# Mutating a minibinder along a strand of a MaoC dehydratase

The surface that this binder covered was an exposed β-strand and its neighbouring loops on a bacterial MaoC family dehydratase. Every structure and every judgment of binding here came from computation, not from experiment.

The target sequence: MSPPSFSSLARRSQNVIPAEDLQNFLDTFLYREPAVLLDEITHLDPETGRVRALLDTARALPFAASQRVTDLHPAHVSGAELVMATGSLGCLHAYFFHGCRWDQGWAGFGNRIHRADFKQLARIGPVVELNSQETKTRIGPSRVVIRFTFEFFQDGNPVYVGDQSAMFVKNKAIA

The starting minibinder, 74 residues long: DDKIVEVKIYFDFDEDDSATVYLEVSLDELKKKGFLKFDVEVKDKNGNIEDATVIVFKGANGTLIASYRFIDDD

Modelled complex:
């Protein structure tokens, strides 16, 4: 047997994205998979501009694994990790929905956080449900600007709500 | 019976440059199709016309969401 050597994110998501396509995103992305902070893509809808994903909080997360846990401050997924996950969602969105491919000279940048509400602590153990929705998009041949709402839930409770913009550019000067 | 609701769309072009469009949305068609697509012409404060596609659908909490896309030429 010659199984493809796909990351666990690509394998878990293959009912939604062909594993080879998601693997190419991962192989060309700025971050290696442990810092991507997406563990399964569960829904892609290019018509409405929606992505749903899961974050496995039981694994070692970059900031959460470095916490000093006390009775007064339990182990939790950091706000930094939640915001980083919004970045990965936005990049995946632009790559798959709008053709902003890293291997074709595109680069993504955060533009603005219009709103970031940390509704309650996300605990270690239960999965976090990640939802993103484009709300305003301007699509050009070498520039795409996207505004998103993000809604993250754990056990049915909101943990993060965001309203954020990103810019994606295809630039000869950078290549 | 089919229920028609009015959805108000704010298009932001710039600070102090916006336009409002009202769309009549059939809730029965929305339920049937999952989303509805509207092509609209929007005029900024300088009279420039932009064509936008508005997508209307139900969000995760059951409220109506509208998003819009502008597509620029080369």
């Amino acid at each position: 047997m010659s199984p493809p050597s796909f990351s666990s994110l690509a394998r878990r998501s293959q009912n939604v994205i062909p594993a080879e396509d998601l693997q190419n995103f991962l192989d060309t992305f700025l971050y290696r998979e442990p810092a991507v902070l997406l563990d399964e893509i569960t829904h892609l809808d290019p018509e409405t501009g929606r992505v749903r994903a899961l974050l496995d909080t039981a694994r070692a997360l970059p900031f959460a694994a470095s916490q000093r846990v006390t009775d007064l401050h339990p182990a939790h997924v950091s706000g930094a990790e939640l915001v980083m996950a919004t970045g990965s969602l936005g990049c995946l969105h632009a790559y798959f929905f709008h053709g902003c491919r890293w291997d074709q000279g595109w680069a993504g940048f955060g533009n603005r956080i219009h709103r970031a509400d940390f509704k309650q602590l996300a605990r270690i153990g239960p999965v976090v449900e990640l939802n993103s929705q484009e709300t305003k998009t301007r699509i050009g041949p070498s520039r795409v600007v996207i505004r998103f709402t993000f809604e993250f839930f754990q056990d049915g409770n909101p943990v993060y709500v965001g309203d954020q913009s990103a810019m994606f550019v295809k630039n000869k000067a950078i290549a | 019976d089919d229920k028609i609701v009015e959805v108000k769309i704010y298009f932001d072009f710039d600070e102090d440059d916006s336009a409002t469009v009202y769309l009549e949305v059939s809730l029965d068609e929305l339920k049937k199709k999952g989303f509805l697509k509207f092509d609209v012409e929007v005029k900024d404060k300088n009279g420039n016309i932009e064509d936008a596609t508005v997508i209307v659908f139900k969000g995760a909490n059951g409220t109506l969401i509208a998003s819009y896309r502008f597509i620029d030429d080369d």

At the outset, the binder's fifth strand paired with the target's, backbone to backbone, through Tyr68, Phe70 and Asp72. Opposite them lay target Thr135 to Ile139, including the positively charged Lys136 and Arg138. To one side, binder Phe35, Ile55 and Phe57 gathered around target Thr48. Each trial mutated the best binder so far, which we will call the parent.

## Trial 1: Phe70→Leu

With Phe70→Leu, the predicted verdict for binding was improvement. Like the ring it replaced, leucine lay against target Arg138, whose stem offers a nonpolar surface, and its backbone paired with target Thr137 and Ile139. Elsewhere, binder Asp12 traded a backbone hydrogen bond for a salt bridge with target Lys136, among other shifts. Nothing at position 70 clearly explained the gain. This design became the parent.

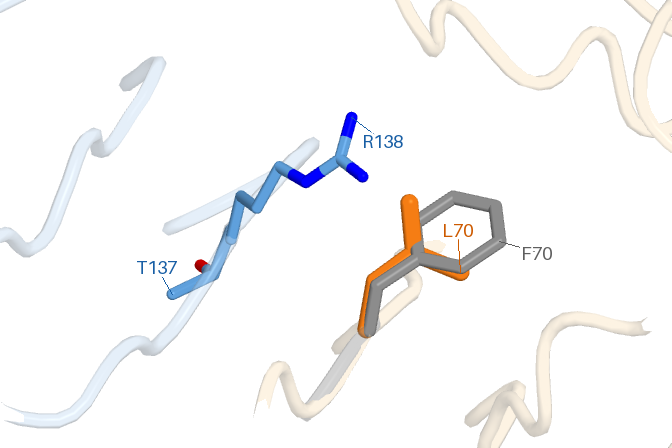
Phe70→Leu beside target Thr137 and Arg138, with the old side chain gray, the new one orange and the target's residues blue. These views use one predicted model apiece and draw its polar contacts as dashes; a bond that most other predictions lack is treated as absent in the text.

## Trial 2: Ser67→Thr + Tyr68→Asp

Ser67→Thr + Tyr68→Asp made the binder no different in predicted binding. Threonine rested on target Thr135 as serine had. Aspartate kept the strand pairing and replaced tyrosine's packing on target Lys136 with a salt bridge. But binder Asp12 and Glu50 lost their own salt bridges, so gains and losses may have cancelled. The parent stayed.

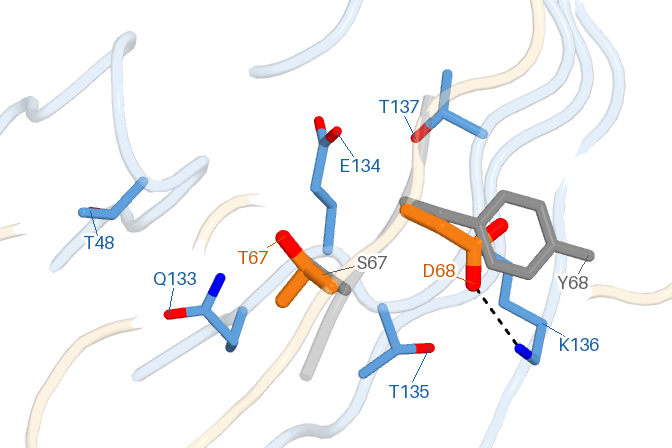
Ser67→Thr + Tyr68→Asp along target Gln133 to Thr137.

## Trial 3: Phe35→Tyr

Applied to the parent, Phe35→Tyr was predicted to be neutral. This loop residue still covered target Glu47 and Thr48, and its new hydroxyl allowed a hydrogen bond to Glu47. Such a bond may earn little where water can do the same job. The mutation was not kept.

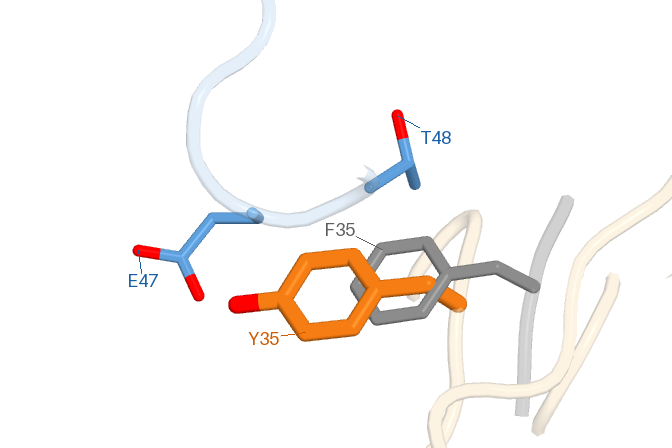
Phe35→Tyr next to target Glu47 and Thr48.

## Trial 4: Asp12→Trp + Tyr68→Gln

With Asp12→Trp + Tyr68→Gln, the design ranked far below the parent as a predicted binder. Both old residues had engaged target Lys136, the loop aspartate by charge and the tyrosine by packing. The variant could not be placed reliably on the target, so its contacts were unknown. Removing both partners of the lysine may have been too much, though neither mutation could be blamed alone.

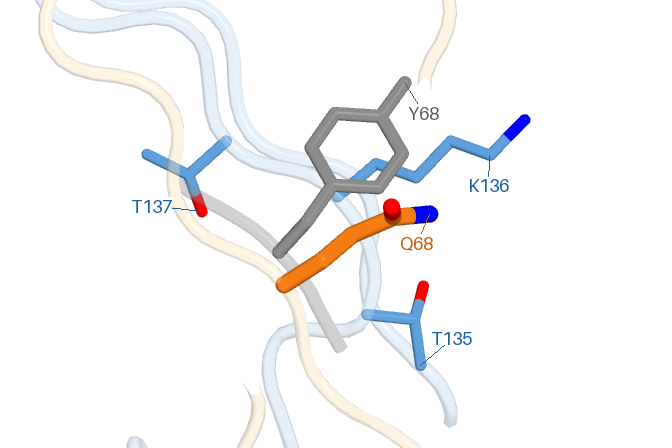
Tyr68→Gln near target Thr135, Lys136 and Thr137.

## Trial 5: Ser67→Met + Leu70→Phe

For Ser67→Met + Leu70→Phe, the computed verdict was no change. The longer methionine reached beyond target Thr135 to Thr48, Gly49 and Glu134, while binder Ile55 lost its hold on Thr48. Phenylalanine made the same contacts as leucine. Touching more of the target had brought no net benefit, and the parent remained.

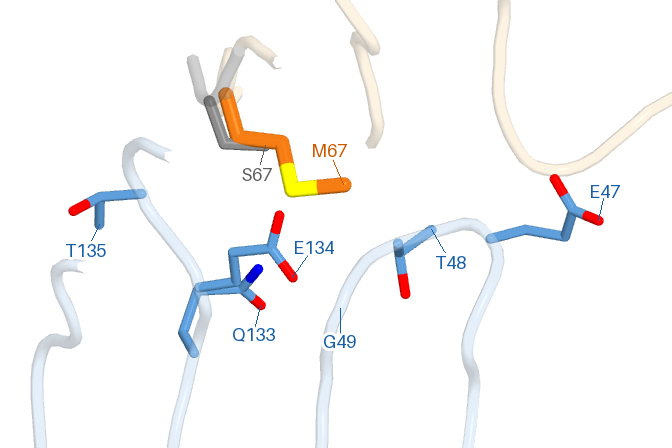
Ser67→Met between target Thr48, Gly49, Glu134 and Thr135.

## Trial 6: Glu50→Trp + Asp72→Leu

Glu50→Trp + Asp72→Leu left the design expected to bind about as well as the parent. Both acids, on adjacent binder strands, had formed salt bridges with target Arg138. Tryptophan found no lasting contact, and leucine only grazed target Ile139, without the old backbone pairing. The contacts did not explain why these losses cost so little. The pair was set aside.

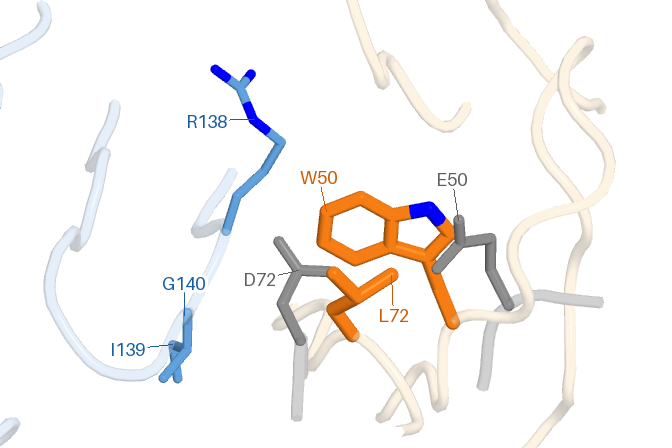
Glu50→Trp + Asp72→Leu around target Arg138, Ile139 and Gly140.

## Trial 7: Asp74→Asn

On the same parent, Asp74→Asn was neutral for predicted binding. Neither version of the binder's last residue held steadily to the target, which probably explains why its charge mattered little. The parent was retained.

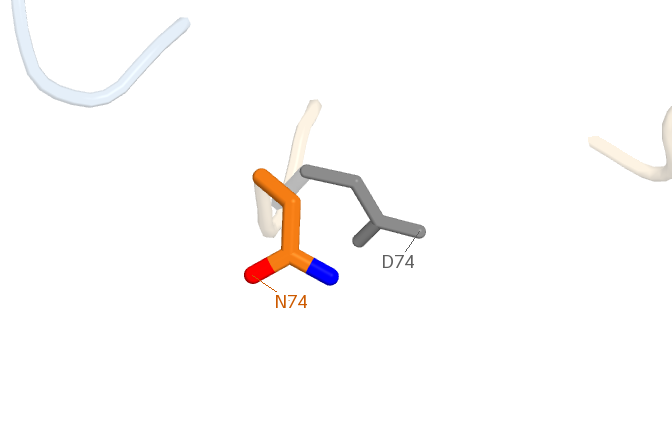
Asp74→Asn, with no target residue near enough to be drawn.

## Trial 8: Phe11→Ile + Leu70→Phe

With Phe11→Ile + Leu70→Phe, the binder ranked above the parent in the predictions. Loop position 11 had no consistent target contact before or after, and Phe70 kept leucine's strand pairing and packing on target Arg138. Binder Ser67, however, gained hydrogen bonds to the backbone of target Glu134 and Thr135. The strand may have seated better, but this trial could not separate the mutations. Both went into the new parent.

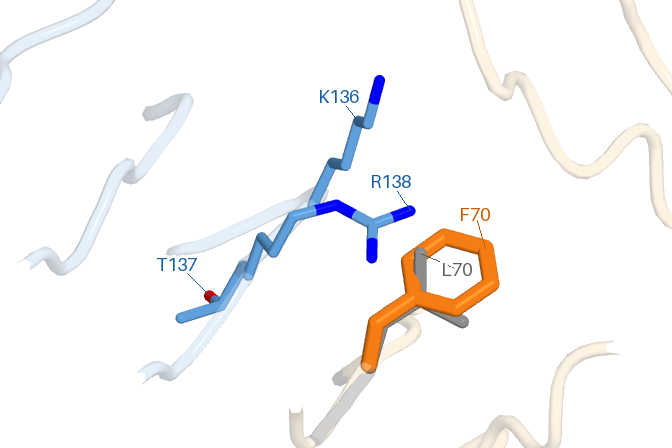
Leu70→Phe facing target Lys136, Thr137 and Arg138.

## Trial 9: Arg69→Phe + Asp72→Glu

When Arg69→Phe + Asp72→Glu was introduced, the predicted verdict was severe impairment. Binder Arg69 had hydrogen-bonded to the backbone of target Pro46 and formed a salt bridge with Glu134, neither of which a phenyl ring can do. Asp72 had held target Arg138 and Ile139. No trustworthy complex emerged, so losing the arginine was a plausible cause, but an unproven one.

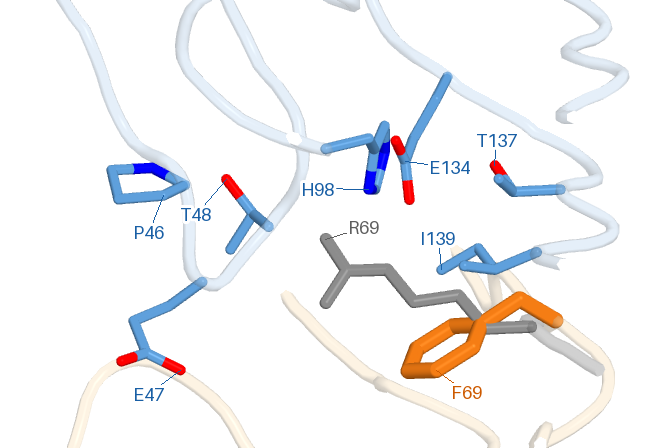
Arg69→Phe near target Pro46 and Glu134, with the variant laid onto the parent's pose.

## Trial 10: Phe57→Val

Phe57→Val made the design a worse binder in the model. On the fourth strand, the ring had covered target Thr48 and Gln133. Valine still touched both and added target Arg50, yet a small branched side chain probably covered this patch less fully. Phenylalanine stayed.

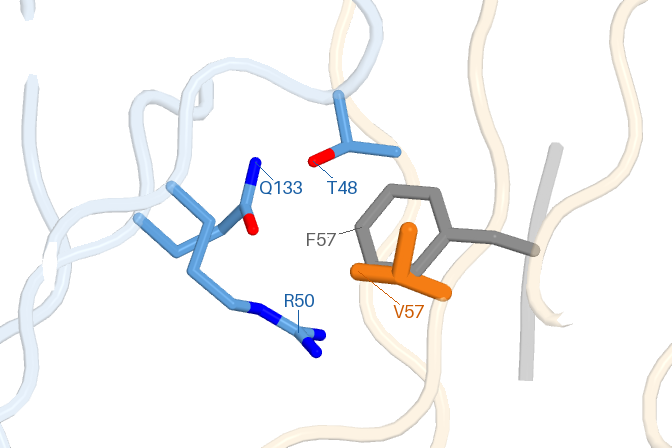
Phe57→Val against target Thr48, Arg50 and Gln133.

## Trial 11: Ile71→Pro

Applied to the parent, Ile71→Pro strongly disfavored predicted binding. Isoleucine had packed against target Ile139, a good hydrophobic match, whereas proline hardly reached it. Next door, binder Asp72 lost both its packing and its salt bridge with target Arg138. Proline lacks an amide hydrogen and constrains the backbone, so it likely distorted the pairing strand. It was rejected.

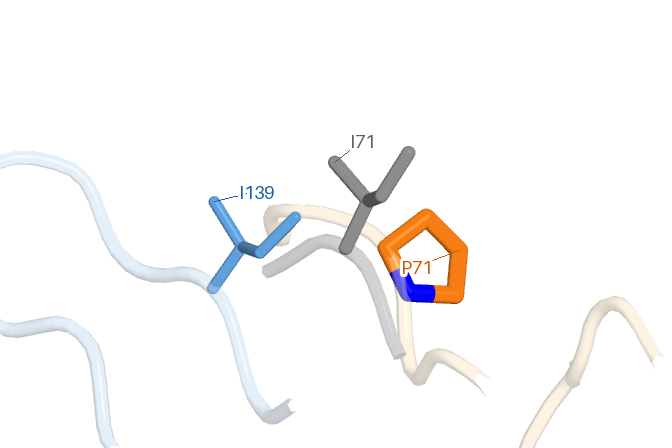
Ile71→Pro opposite target Ile139.

## Trial 12: Tyr68→Trp + Phe70→Glu

With Tyr68→Trp + Phe70→Glu, the design fell far below the parent in expected binding. The backbone pairing survived, and tryptophan lay on target Lys136 as tyrosine had. Glutamate exchanged packing on target Arg138 for a salt bridge, while binder Asp72 lost its bridge to that arginine. Perhaps the acids competed and nonpolar cover was missed, though the bulkier tryptophan could also have contributed.

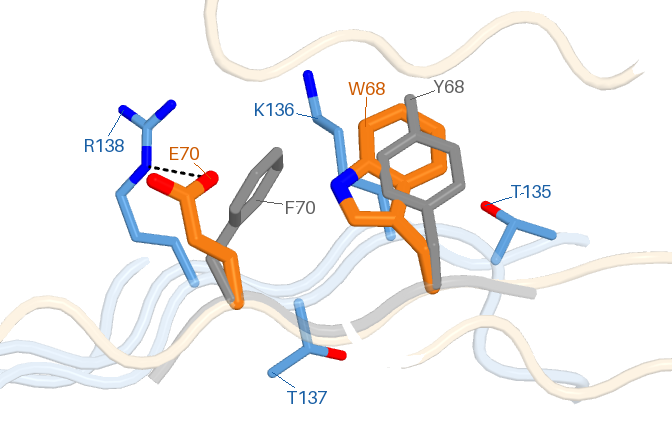
Tyr68→Trp + Phe70→Glu along target Thr135 to Arg138.

## Trial 13: Phe57→Tyr + Asp72→Glu

For Phe57→Tyr + Asp72→Glu, the modelled verdict was a large impairment. Tyrosine kept target Gln133 but left Thr48. Glutamate preserved all of aspartate's contacts and added packing on target Ile139 and Gly140, yet binder Ser67 lost its hydrogen bonds at the strand's other end. Either the hydroxyl or the longer acid might have shifted the fit, and neither was kept.

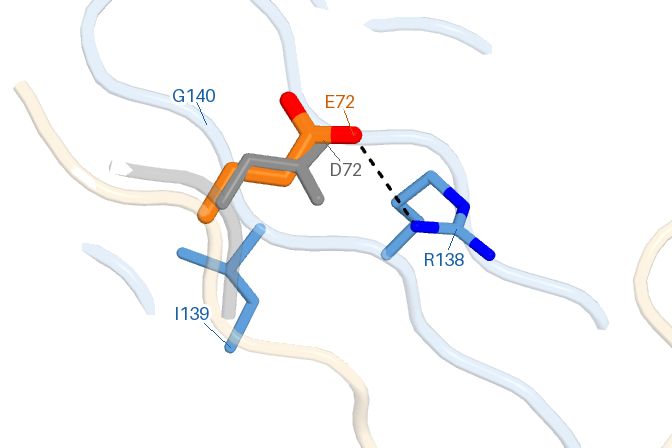
Asp72→Glu beside target Arg138, Ile139 and Gly140.

## Trial 14: Asp72→Leu

Asp72→Leu, by itself, made the design much worse at binding in the predictions. Leucine kept the backbone pairing with target Ile139 and packed on Ile139 and Gly140, but abandoned Arg138. This parent apparently relied on that salt bridge. The same mutation had been tolerated in trial 6, with Glu50→Trp and another parent, so its cost seemed to depend on context. Aspartate stayed.

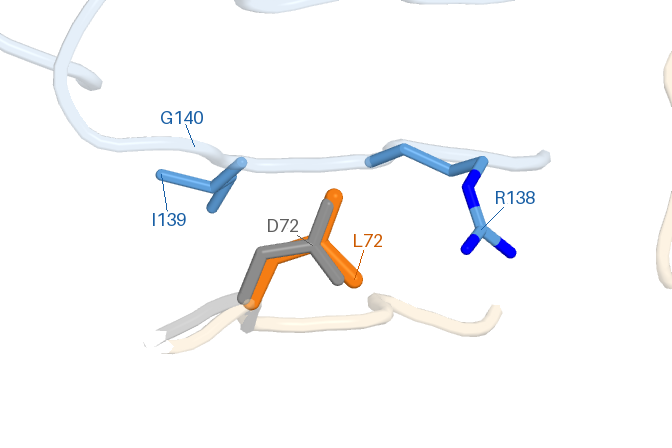
Asp72→Leu near target Arg138, Ile139 and Gly140.

## Trial 15: Phe57→Leu + Arg69→Pro

Applied to the parent, Phe57→Leu + Arg69→Pro heavily disfavored computed binding, and no dependable arrangement of the complex was found. The pair removed the ring over target Thr48 and Gln133, along with the arginine that reached target Pro46 and Glu134. It also put proline in the middle of the pairing strand. Any of these could have hurt.

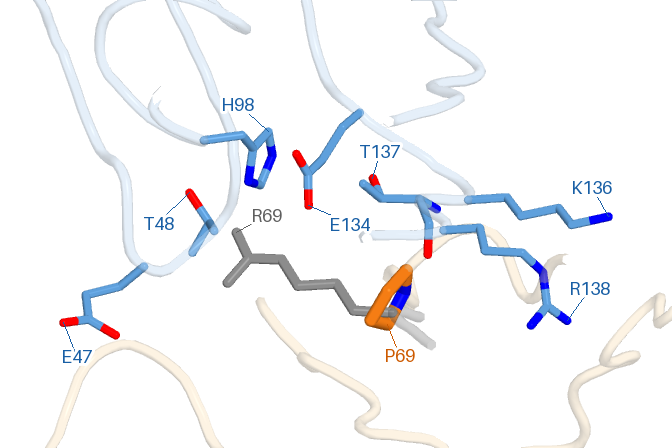
Arg69→Pro near target Glu134 and Thr137, with the variant laid onto the parent's pose.

## Trial 16: Phe13→Asp + Asp74→Asn

With Phe13→Asp + Asp74→Asn, the design ranked above the parent as a predicted binder. In the loop, phenylalanine had only brushed target Lys136. Aspartate formed salt bridges with target Lys136 and Arg143, plus a backbone hydrogen bond to Arg112. Binder Tyr10, Ile11 and Asp14 also gained polar contacts, while position 74 still just skimmed target Pro141. Since Asp74→Asn had been neutral on an earlier parent, the acid facing this basic patch was the likelier cause. Both mutations were kept.

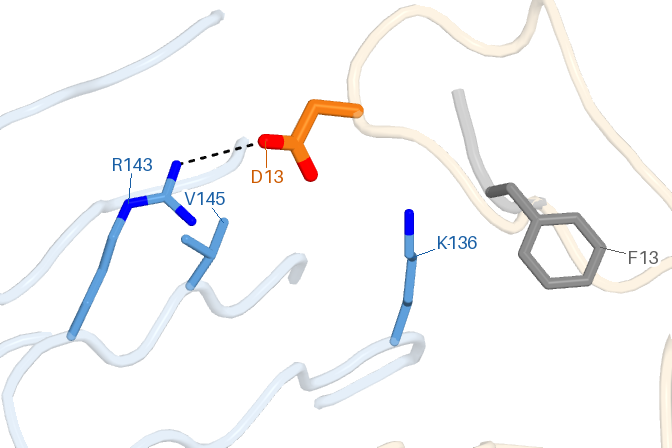
Phe13→Asp near target Lys136, Arg143 and Val145, with the old binder laid onto the new pose.

## What this target wants from a binder

That last design was the best overall, with a confidently modelled interface and far better predicted binding than the start. It carried Phe11→Ile + Phe13→Asp + Asp74→Asn, position 70 having returned to phenylalanine.

The final sequence: DDKIVEVKIYIDDDEDDSATVYLEVSLDELKKKGFLKFDVEVKDKNGNIEDATVIVFKGANGTLIASYRFIDDN

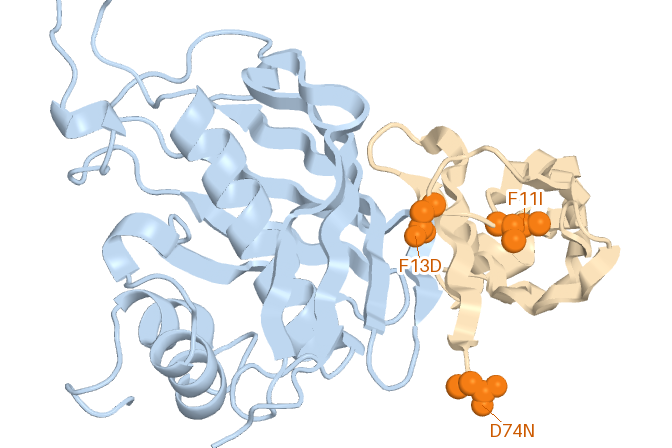
The final complex, with the target pale blue, the binder pale orange and the side chains that differ from the start as orange spheres.

The predictions favored an unbroken binder strand from position 67 to 72, paired with target Thr135 to Ile139. Along it, they favored Arg69 for target Pro46 and Glu134, phenylalanine or leucine at 70 over the stem of target Arg138, Ile71 against target Ile139, and, on the later parent, Asp72 for Arg138's charge. Beside the strand, they preferred Phe57 over target Thr48 and an acidic loop at binder positions 12 to 15, facing target Arg112, Lys136, Arg143 and Arg147. Binder positions 35, 67 and 74 tolerated the changes tried.

The predictions argued against proline in the pairing strand and against shrinking Phe57. Replacing Arg69 or putting an acid at 70 also looked risky, though both were tried only alongside other mutations. Extra contacts were not enough on their own: the predictions favored keeping the strand's fit while matching the basic patch beside it with acidic side chains.